The target was the toxin component of a toxin-antitoxin system from Actinomycetes.

Target sequence: MGFLKSAWKHGFTREDIDHALNNPVTVHYFDGYVIVVGPSRSGHLIEVGVNDDDFVFHAMSAREKFLRRN

Starting antibody Fv, with heavy chain (HC) and light chain (LC) each numbered sequentially: VH: QVQLVQSGAEVKKPGASVKVSCKASGYTFTDHIINWVRQAPGQGLEWMGWINPAYGDINYAQKVQGRVTMTADTSTSTAYMDLRSLRSDDTAVYYCARGKTRYSTSLMAVWGQGTTVTVSS VL: DIVMTQTPLSLSVTPGQPASISCKSSQSLVTRYGFTVLYWYLQKPGQPPQLLIYKVSNRASGVPDRFSGSGSGTDFTLKISRVEAEDVGIYYCMQHKQLPPTFGQGTKVEIK

Predicted structure:
């Protein structure tokens, strides 16, 4: 799994992103990527974008639109 | 109409450099990653790297790491691939290809016409 | 690197007849989120490659429905239900699961 420069824009660490990806609460599927909602190591919910190249391109505090299940 | 138009053919000697341009039109240049792919005569396709014009991210194939520089000029919507220390096995057609989004390097649906680079002594 | 192996390397087809191309990867192309990052391209004579199929089975915009992709894991197939003269060229599979993206060696399809 790789990381694009945009993954670091909001200051989340590799370790917090990995924690969220390993403990997903929900996964939202889009064309060419997913948004994974999961906790940071401190329990704060973050949204992590993973593209279809298996790169993390996005990580930030989870937005309300991604906190709901389909 | 989305297009990628590349610079013309080049003939080079071993040890020289070549800079291939790829001018984009018909779309927002910063919304898509640009891949570079080459094809030696009678051979298959070889990925060389990509550049994200929006953020300046780059990734080079390990085989050309250290010899290649990929850049993007957003004011002219043009991507460049500069390959240095040319060898005869760099003789190929060089393509630029647009990725699906600024987040995805795959799904190369739009390709330039190709630039033939010949390296011979 | 993930090695992509195509068979056959050359295929001669009577117009209107089906064609089938196999692509095998040295590793699974399935990501942890269930994407299978396998693509098919056609390079017609004298032209750049064009995308036919993305993520195993999805036809790119403008690609006729006589083209279909299938497979899973490491074994993939491109089928052309009725080969037409415009389908002549070299077909490549490509993986994008890990860098570098790698292509199969190509399958030349021609009309006999």
């Amino acid at each position: 799994m790789g990381f694009l420069k945009s993954a670091w824009k909001h200051g989340f660490t590799r370790e917090d992103i990995d924690h969220a990806l390993n403990n997903p609460v929900t996964v939202h599927y889009f064309d060419g990527y997913v948004i994974v909602v999961g906790p940071s190591r401190s329990g704060h919910l973050i949204e992590v974008g993973v593209n279809d190249d298996d790169f993390v391109f996005h990580a930030m505090s989870a937005r309300e639109k991604f906190l709901r299940r389909n | 109409q989305v297009q990628l138009v590349q610079s013309g053919a080049e003939v080079k000697k071993p040890g020289a450099s070549v800079k291939v341009s790829c001018k984009a039109s018909g779309y927002t240049f910063t919304d898509h990653i640009i891949n570079w792919v080459r094809q030696a005569p009678g051979q298959g396709l070889e990925w060389m790297g990509w550049i994200n014009p929006a953020y300046g991210d780059i990734n080079y194939a390990q085989k050309v790491q250290g010899r290649v520089t990929m850049t993007a000029d957003t004011s002219t919507s043009t991507a460049y691939m500069d390959l240095r220390s040319l060898r005869s096995d760099d003789t190929a057609v060089y393509y630029c290809a647009r990725g699906k989004t600024r987040y995805s390097t795959s799904l190369m649906a739009v390709w330039g016409q190709g630039t033939t680079v010949t390296v011979s002594s | 690197d993930i090695v992509m192996t195509q068979t056959p390397l050359s295929l001669s087809v009577t117009p209107g007849q089906p064609a089938s191309i196999s692509c095998k990867s040295s590793q699974s192309l399935v990501t942890r989120y269930g994407f299978t990052v396998l693509y098919w391209y056609l390079q017609k004579p004298g032209q750049p490659p064009q995308l036919l199929i993305y993520k195993v089975s999805n036809r790119a915009s403008g690609v006729p429905d006589r083209f279909s992709g299938s497979g899973s894991g490491t074994d993939f197939t491109l089928k052309i239900s009725r080969v037409e003269a415009e389908d002549v060229g070299i077909y490549y599979c490509m993986q994008h699961k890990q860098l570098p993206p790698t292509f199969g060696q190509g399958t030349k399809v021609e009309i006999k």

All structures and binding effects described here were predicted by computation, and none was measured.

## Round 1: LC K55F and H96Q

Swapping LC K55F in CDR-L2 and LC H96Q in CDR-L3 gave a variant that ranked worse than the start. LC Lys55 had formed a salt bridge with target Asp31, while LC His96 had rested against target Asp53 and hydrogen-bonded to it. The variant could not be placed reliably, so its contacts were unknown. Removing a positive charge beside an acidic surface may have hurt, but the effects of the two swaps could not be separated.

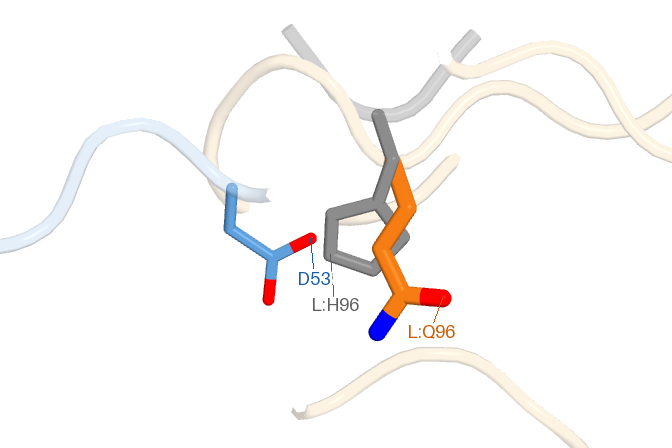
LC H96Q is shown near target Asp53, with the old side chain gray, the new one orange and the target residue blue. Only one of the repeated predictions is pictured each time, with dashes for its possible hydrogen bonds; a bond that most other predictions lack is treated as absent in the text.

## Round 2: LC K97R

With LC K97R in CDR-L3, computed binding went up sharply, and this variant became the running best. The lysine had only grazed target Asp53 and Asp54, and the arginine lay just as lightly against Asp52 and Asp54.

The clearer changes came elsewhere. HC Tyr55 gained packing against target Lys5, and HC Thr101 against target Asp31. HC Ser104 and Ser106 lost hydrogen bonds to target Asp52, while the HC Ser106 backbone gained one to target Asp53. Arginine's broad charged group may have suited this run of aspartates and helped the loops settle, although its own slight contacts did not explain so large a gain.

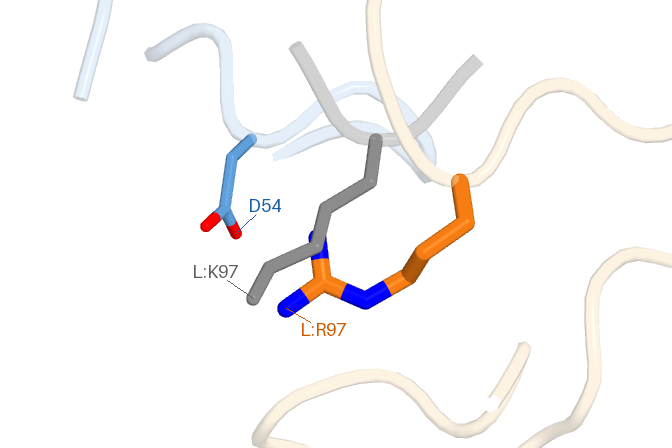
LC K97R is shown beside target Asp54.

## Round 3: HC D57W

The CDR-H2 swap HC D57W was predicted to be strongly deleterious. HC Asp57 had lain against target Leu4 and Lys5 and hydrogen-bonded to the Lys5 backbone. No dependable binding orientation emerged with tryptophan. A bulky indole cannot accept a hydrogen bond as a carboxylate does, so the swap probably removed an anchor near the target's N-terminus.

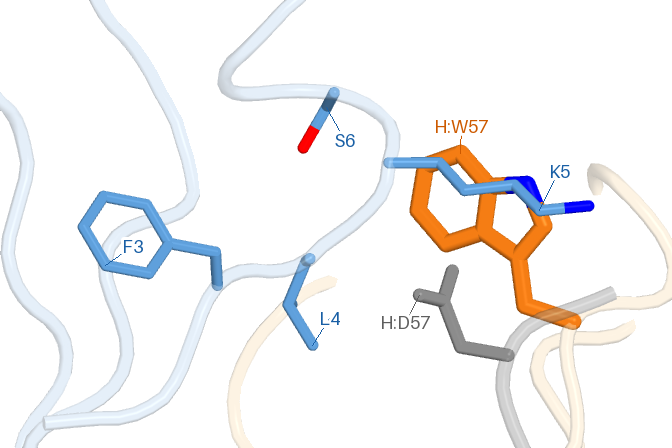
HC D57W is shown with target Phe3, Leu4, Lys5 and Ser6.

## Round 4: LC V37T and H96Y

LC V37T in CDR-L1 was combined with LC H96Y, and predicted affinity was lower than for the running best. LC Val37 had packed against target Asp52, which threonine scarcely reached. LC His96 had contacted target Asp52 and Asp53, whereas tyrosine kept only the Asp53 packing, without the hydrogen bond.

Salt bridges also shifted. LC Lys55 and Arg97 gained them with target Asp52 and Asp54, respectively, while HC Lys100 and LC Arg32 lost theirs with target Asp31 and Asp54. A looser fit around target Asp52 was a plausible cause, though neither swap could be blamed alone.

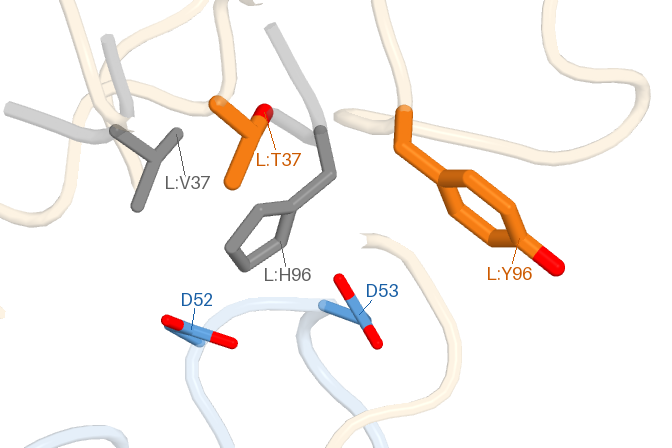
LC H96Y and V37T are shown with target Asp52 and Asp53.

## Round 5: LC H96N

LC H96N ranked far worse than the running best. Asparagine preserved the hydrogen bond to target Asp53 but gave up histidine's packing against Asp52 and Asp53. LC Lys55 switched its salt bridge from target Asp31 to Asp52, and HC Thr101 also left target Asp31, while HC Ser104 and Thr105 gained hydrogen bonds to the acidic loop. This mixed exchange did not account for the size of the drop, but a hydrogen bond from LC position 96 was evidently not sufficient.

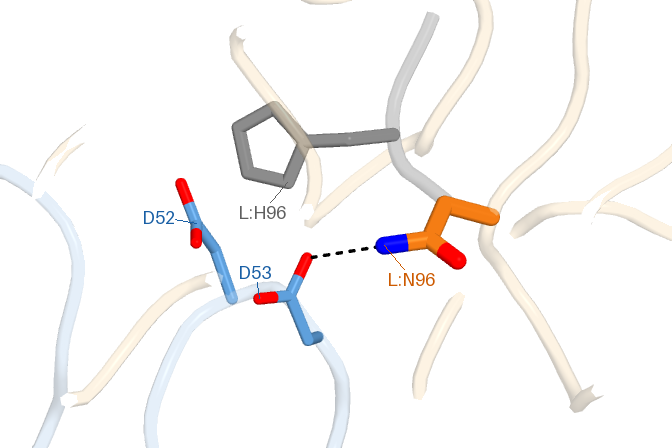
LC H96N is shown next to target Asp52 and Asp53.

## Round 6: LC Y33R

After LC Y33R in CDR-L1, the modelled interface deteriorated badly. The tyrosine had covered target Tyr29, Val34, Val36 and Val50, with a backbone hydrogen bond to Tyr29. The variant sat differently on the target, its arginine merely brushing target Leu4 and Asn51. A flexible, charged side chain was probably a poor replacement for a ring on this hydrophobic face of the target's strands.

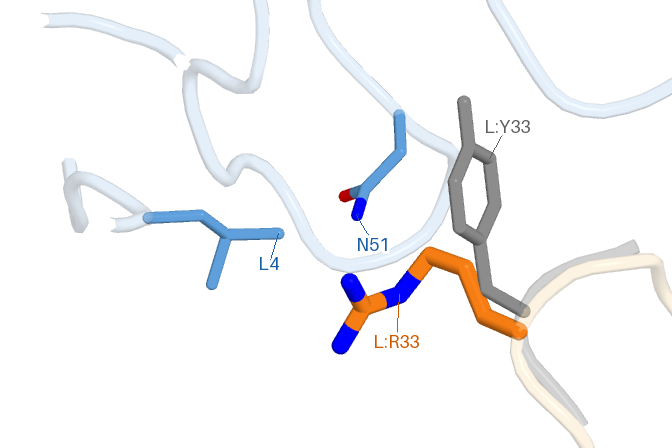
LC Y33R is shown with target Leu4 and Asn51, with the old binder laid onto the new pose.

## Round 7: HC S106Y

HC S106Y in CDR-H3 sent computed binding down. Serine had hydrogen-bonded to target Asp53 through both backbone and side chain. Tyrosine kept the backbone bond and packed against target Asp53 and Phe55. Elsewhere, LC Lys55 gained a salt bridge to target Asp52, but those from HC Lys100 to target Asp31 and LC Arg32 to target Asp54 disappeared. Making room for the ring may have cost more than its packing returned.

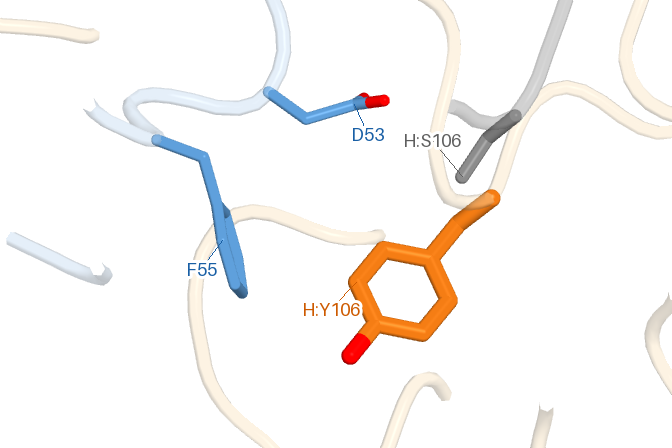
HC S106Y is shown with target Asp53 and Phe55.

## Round 8: LC H96L

LC H96L was predicted to be neutral, and the running best kept its histidine. Leucine made only glancing contact with target Asp53, losing the hydrogen bond and the packing on the acidic loop. HC Ile33 and Thr105 gained contact with target Leu4, perhaps offsetting losses that included the HC Lys100 salt bridge to target Asp31. A hydrogen bond from LC position 96 therefore appeared dispensable.

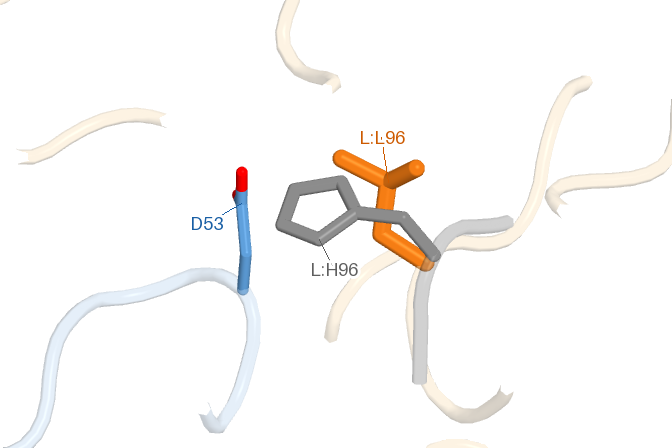
LC H96L is shown near target Asp53, with the old binder superimposed on the new pose.

## Round 9: HC D57Q and Y103F

Pairing HC D57Q with the CDR-H3 swap HC Y103F gave much lower predicted affinity. HC Gln57 abandoned aspartate's contacts with target Leu4 and Lys5 and bonded to the backbone of target Val27. HC Tyr103 had packed against target Tyr33 and Phe57, with a backbone hydrogen bond to Asn51, but phenylalanine lay on target Val27, Val34 and Val36. Both residues had changed partners, suggesting a displaced binder, and this round alone could not show which swap was responsible.

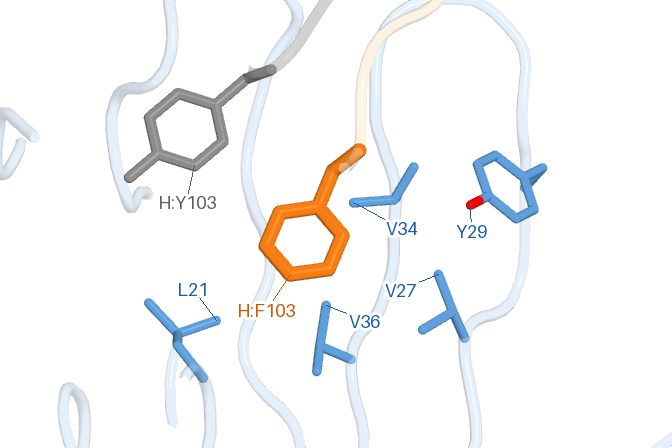
HC Y103F is shown with target Leu21, Val27, Tyr29, Val34 and Val36, with the old binder laid onto the new pose.

## Round 10: HC D57Y

The HC D57Y variant ranked far worse. Its placement was too uncertain to show whether anything replaced aspartate's hold on target Leu4 and Lys5. Tryptophan, glutamine and tyrosine are all uncharged and larger than aspartate, and each had appeared in a sharply poorer variant. The likely preference was for a short carboxylate that could accept a backbone hydrogen bond beside the target's lysine.

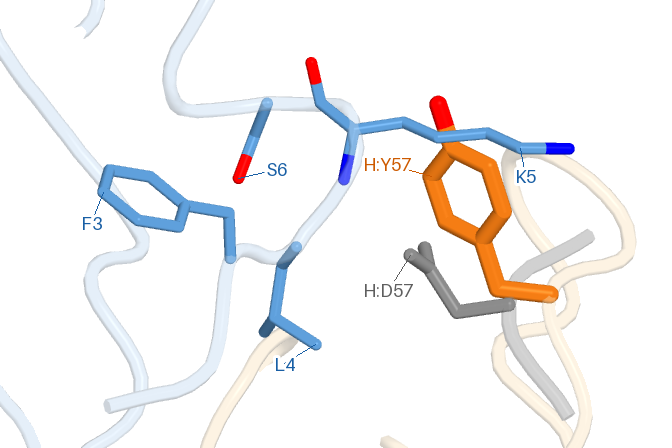
HC D57Y is shown with target Phe3, Leu4, Lys5 and Ser6, with the variant laid onto the earlier design's pose.

## Round 11: HC G99P and K100R

With HC G99P and HC K100R together in CDR-H3, the modelled interface improved, and both joined LC K97R in the running best. Neither glycine nor proline at HC position 99 made lasting contact with the target, and arginine retained lysine's salt bridge to target Asp31. HC Thr105 gained packing against target Leu4 and a backbone hydrogen bond to Asp53. Meanwhile, HC Ser106 lost its side-chain bond to target Asp53, and LC His96 its packing against target Asp52. Proline may have stiffened the loop, or arginine may have paired better with the carboxylate, but neither was tested alone.

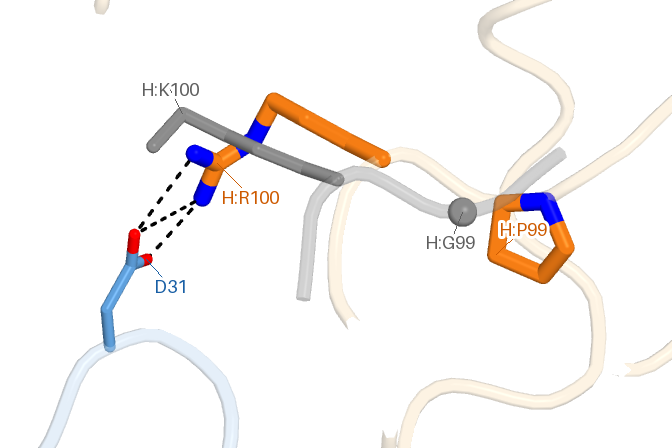
HC K100R and G99P are shown with target Asp31.

## Round 12: HC S106D

HC S106D drove computed binding down steeply from the new running best. Serine's backbone hydrogen bond to target Asp53 vanished, and aspartate found no consistent partner. Repulsion from target Asp52, Asp53 and Asp54 was the likely reason. Together with the tyrosine result, this pointed to a small, uncharged residue at HC position 106.

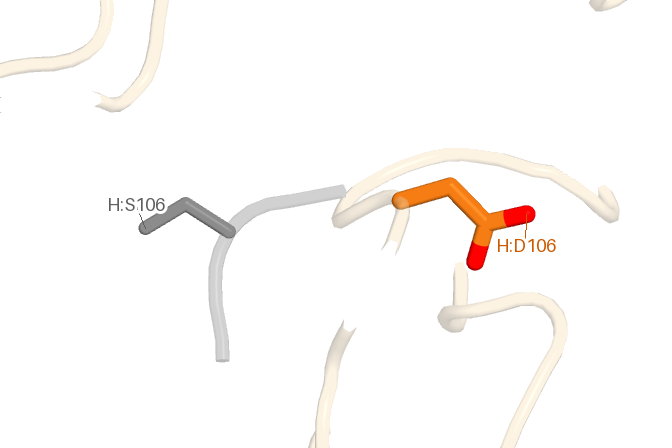
HC S106D is shown with the old binder laid onto the new pose and no target residue near enough to draw.

## Round 13: HC Y103F and LC Y33F

HC Y103F and LC Y33F together left predicted affinity about the same and were not carried forward. HC Phe103 retained the packing against target Tyr33 and Phe57 and the backbone bond to Asn51. LC Phe33 lost the backbone bond to target Tyr29, but still covered target Val34, Val36 and Val50 and added Val27. The rings thus seemed to matter more than their hydroxyls. This also made HC D57Q the likelier culprit in round 9, although the backgrounds differed.

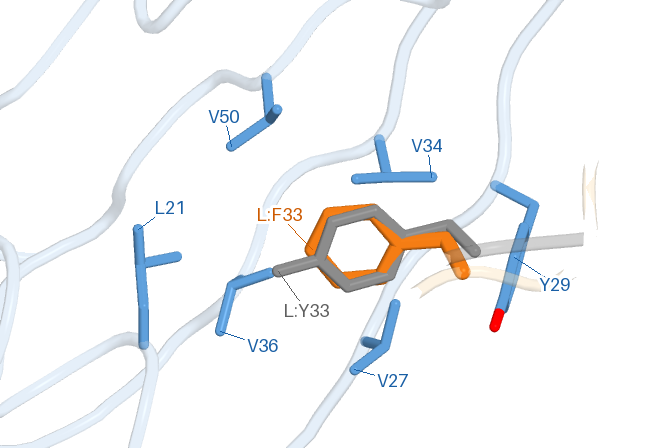
LC Y33F is shown among target Leu21, Val27, Tyr29, Val34, Val36 and Val50.

## Round 14: HC G56Y and Y103I

The combination of HC G56Y in CDR-H2 and HC Y103I was predicted to be deleterious. Like glycine, HC Tyr56 hardly reached target Lys5. HC Ile103 kept the contacts with target Tyr33, Phe57 and Asn51, adding packing against the last. HC Thr105 lost its packing against target Asp53, while LC His96 regained contact with target Asp52. These modest changes neither explained the result nor singled out a swap.

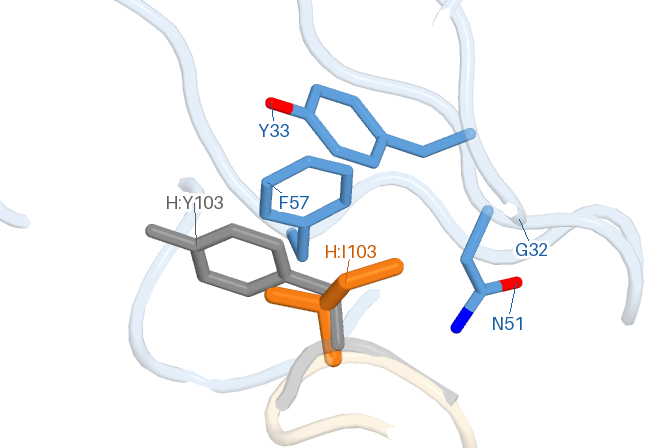
HC Y103I is shown with target Gly32, Tyr33, Asn51 and Phe57.

## Round 15: HC G56I

On its own, HC G56I ranked worse than the running best. Both residues only skimmed target Lys5, so the contacts offered no explanation. Glycine allows backbone angles that larger residues resist, and the loop may have needed that freedom between HC Tyr55 and Asp57. The same cost could have contributed in round 14.

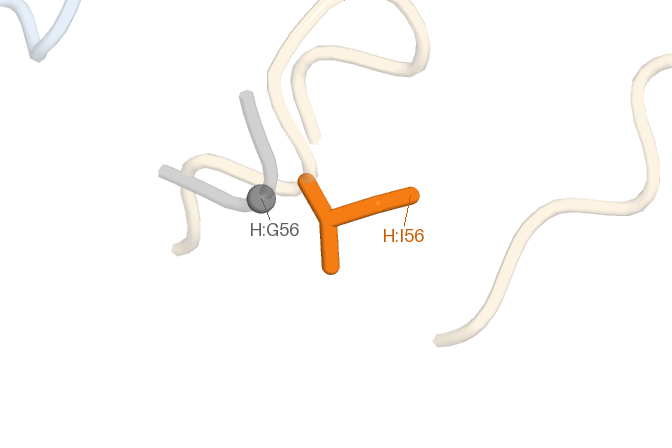
HC G56I is shown with no target residue close enough to draw.

## Round 16: LC H96S

LC H96S was predicted to be beneficial and entered the running best. Serine kept the hydrogen bond to target Asp53 without histidine's packing. LC Lys55 gained packing against target Asp52, and LC Phe35 lost contact with target Tyr33. A compact hydroxyl may have fitted more easily beside the acidic loop. However, on an earlier background asparagine had also bonded to target Asp53 and ranked far worse, while leucine had been neutral without that bond, so contacts alone did not explain the order.

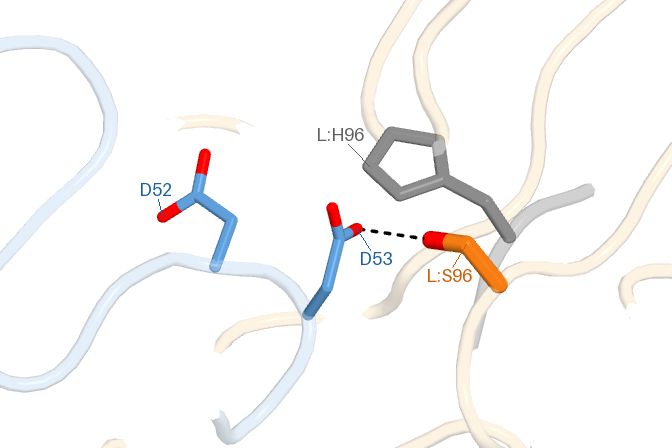
LC H96S is shown beside target Asp52 and Asp53.

## The resulting design

The best design overall carried HC G99P and K100R with LC H96S and K97R. It ranked far better than the start, and its interface was predicted with confidence.

Final sequence: VH: QVQLVQSGAEVKKPGASVKVSCKASGYTFTDHIINWVRQAPGQGLEWMGWINPAYGDINYAQKVQGRVTMTADTSTSTAYMDLRSLRSDDTAVYYCARPRTRYSTSLMAVWGQGTTVTVSS VL: DIVMTQTPLSLSVTPGQPASISCKSSQSLVTRYGFTVLYWYLQKPGQPPQLLIYKVSNRASGVPDRFSGSGSGTDFTLKISRVEAEDVGIYYCMQSRQLPPTFGQGTKVEIK

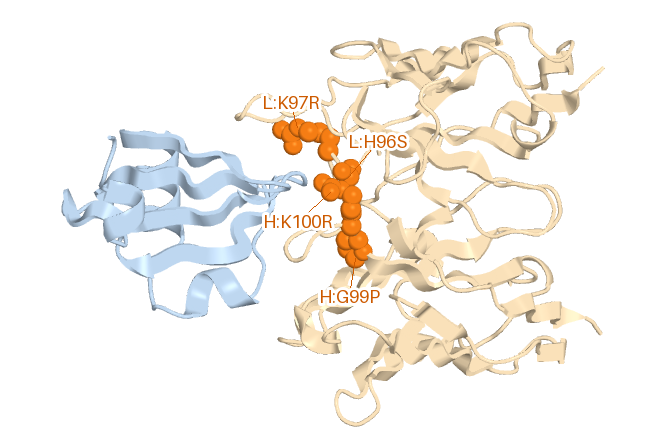
The whole final complex is shown with the target pale blue, the binder pale orange and the side chains that differ from the start as orange spheres.

## What the target wanted from a binder

The predictions favored positive charge around the target's acidic loops. In the final model, HC Arg100 paired with target Asp31, LC Lys55 with target Asp52, and LC Arg97 with target Asp54. Of these, LC Arg97 had the clearest support from a single swap. Target Asp53 was best served by small polar residues, making hydrogen bonds with HC Ser104, HC Thr105, the HC Ser106 backbone and LC Ser96.

Aromatic rings suited the hydrophobic surfaces, with LC Tyr33 over target Val34, Val36 and Val50, and HC Tyr103 against target Tyr33 and Phe57. Phenylalanine was tolerated when placed at both together. LC Phe35 on target Tyr29 and Val34, HC Trp50 on target Leu4 and Phe55, and LC Leu99 on target Phe55 added packing but were never varied. Near the target's N-terminus, the models preferred HC Asp57 bonded to the target Lys5 backbone, with HC Gly56 beside it.

The predictions argued against large uncharged residues at HC positions 56 and 57, bulk or negative charge at HC position 106, arginine at LC position 33 and asparagine at LC position 96.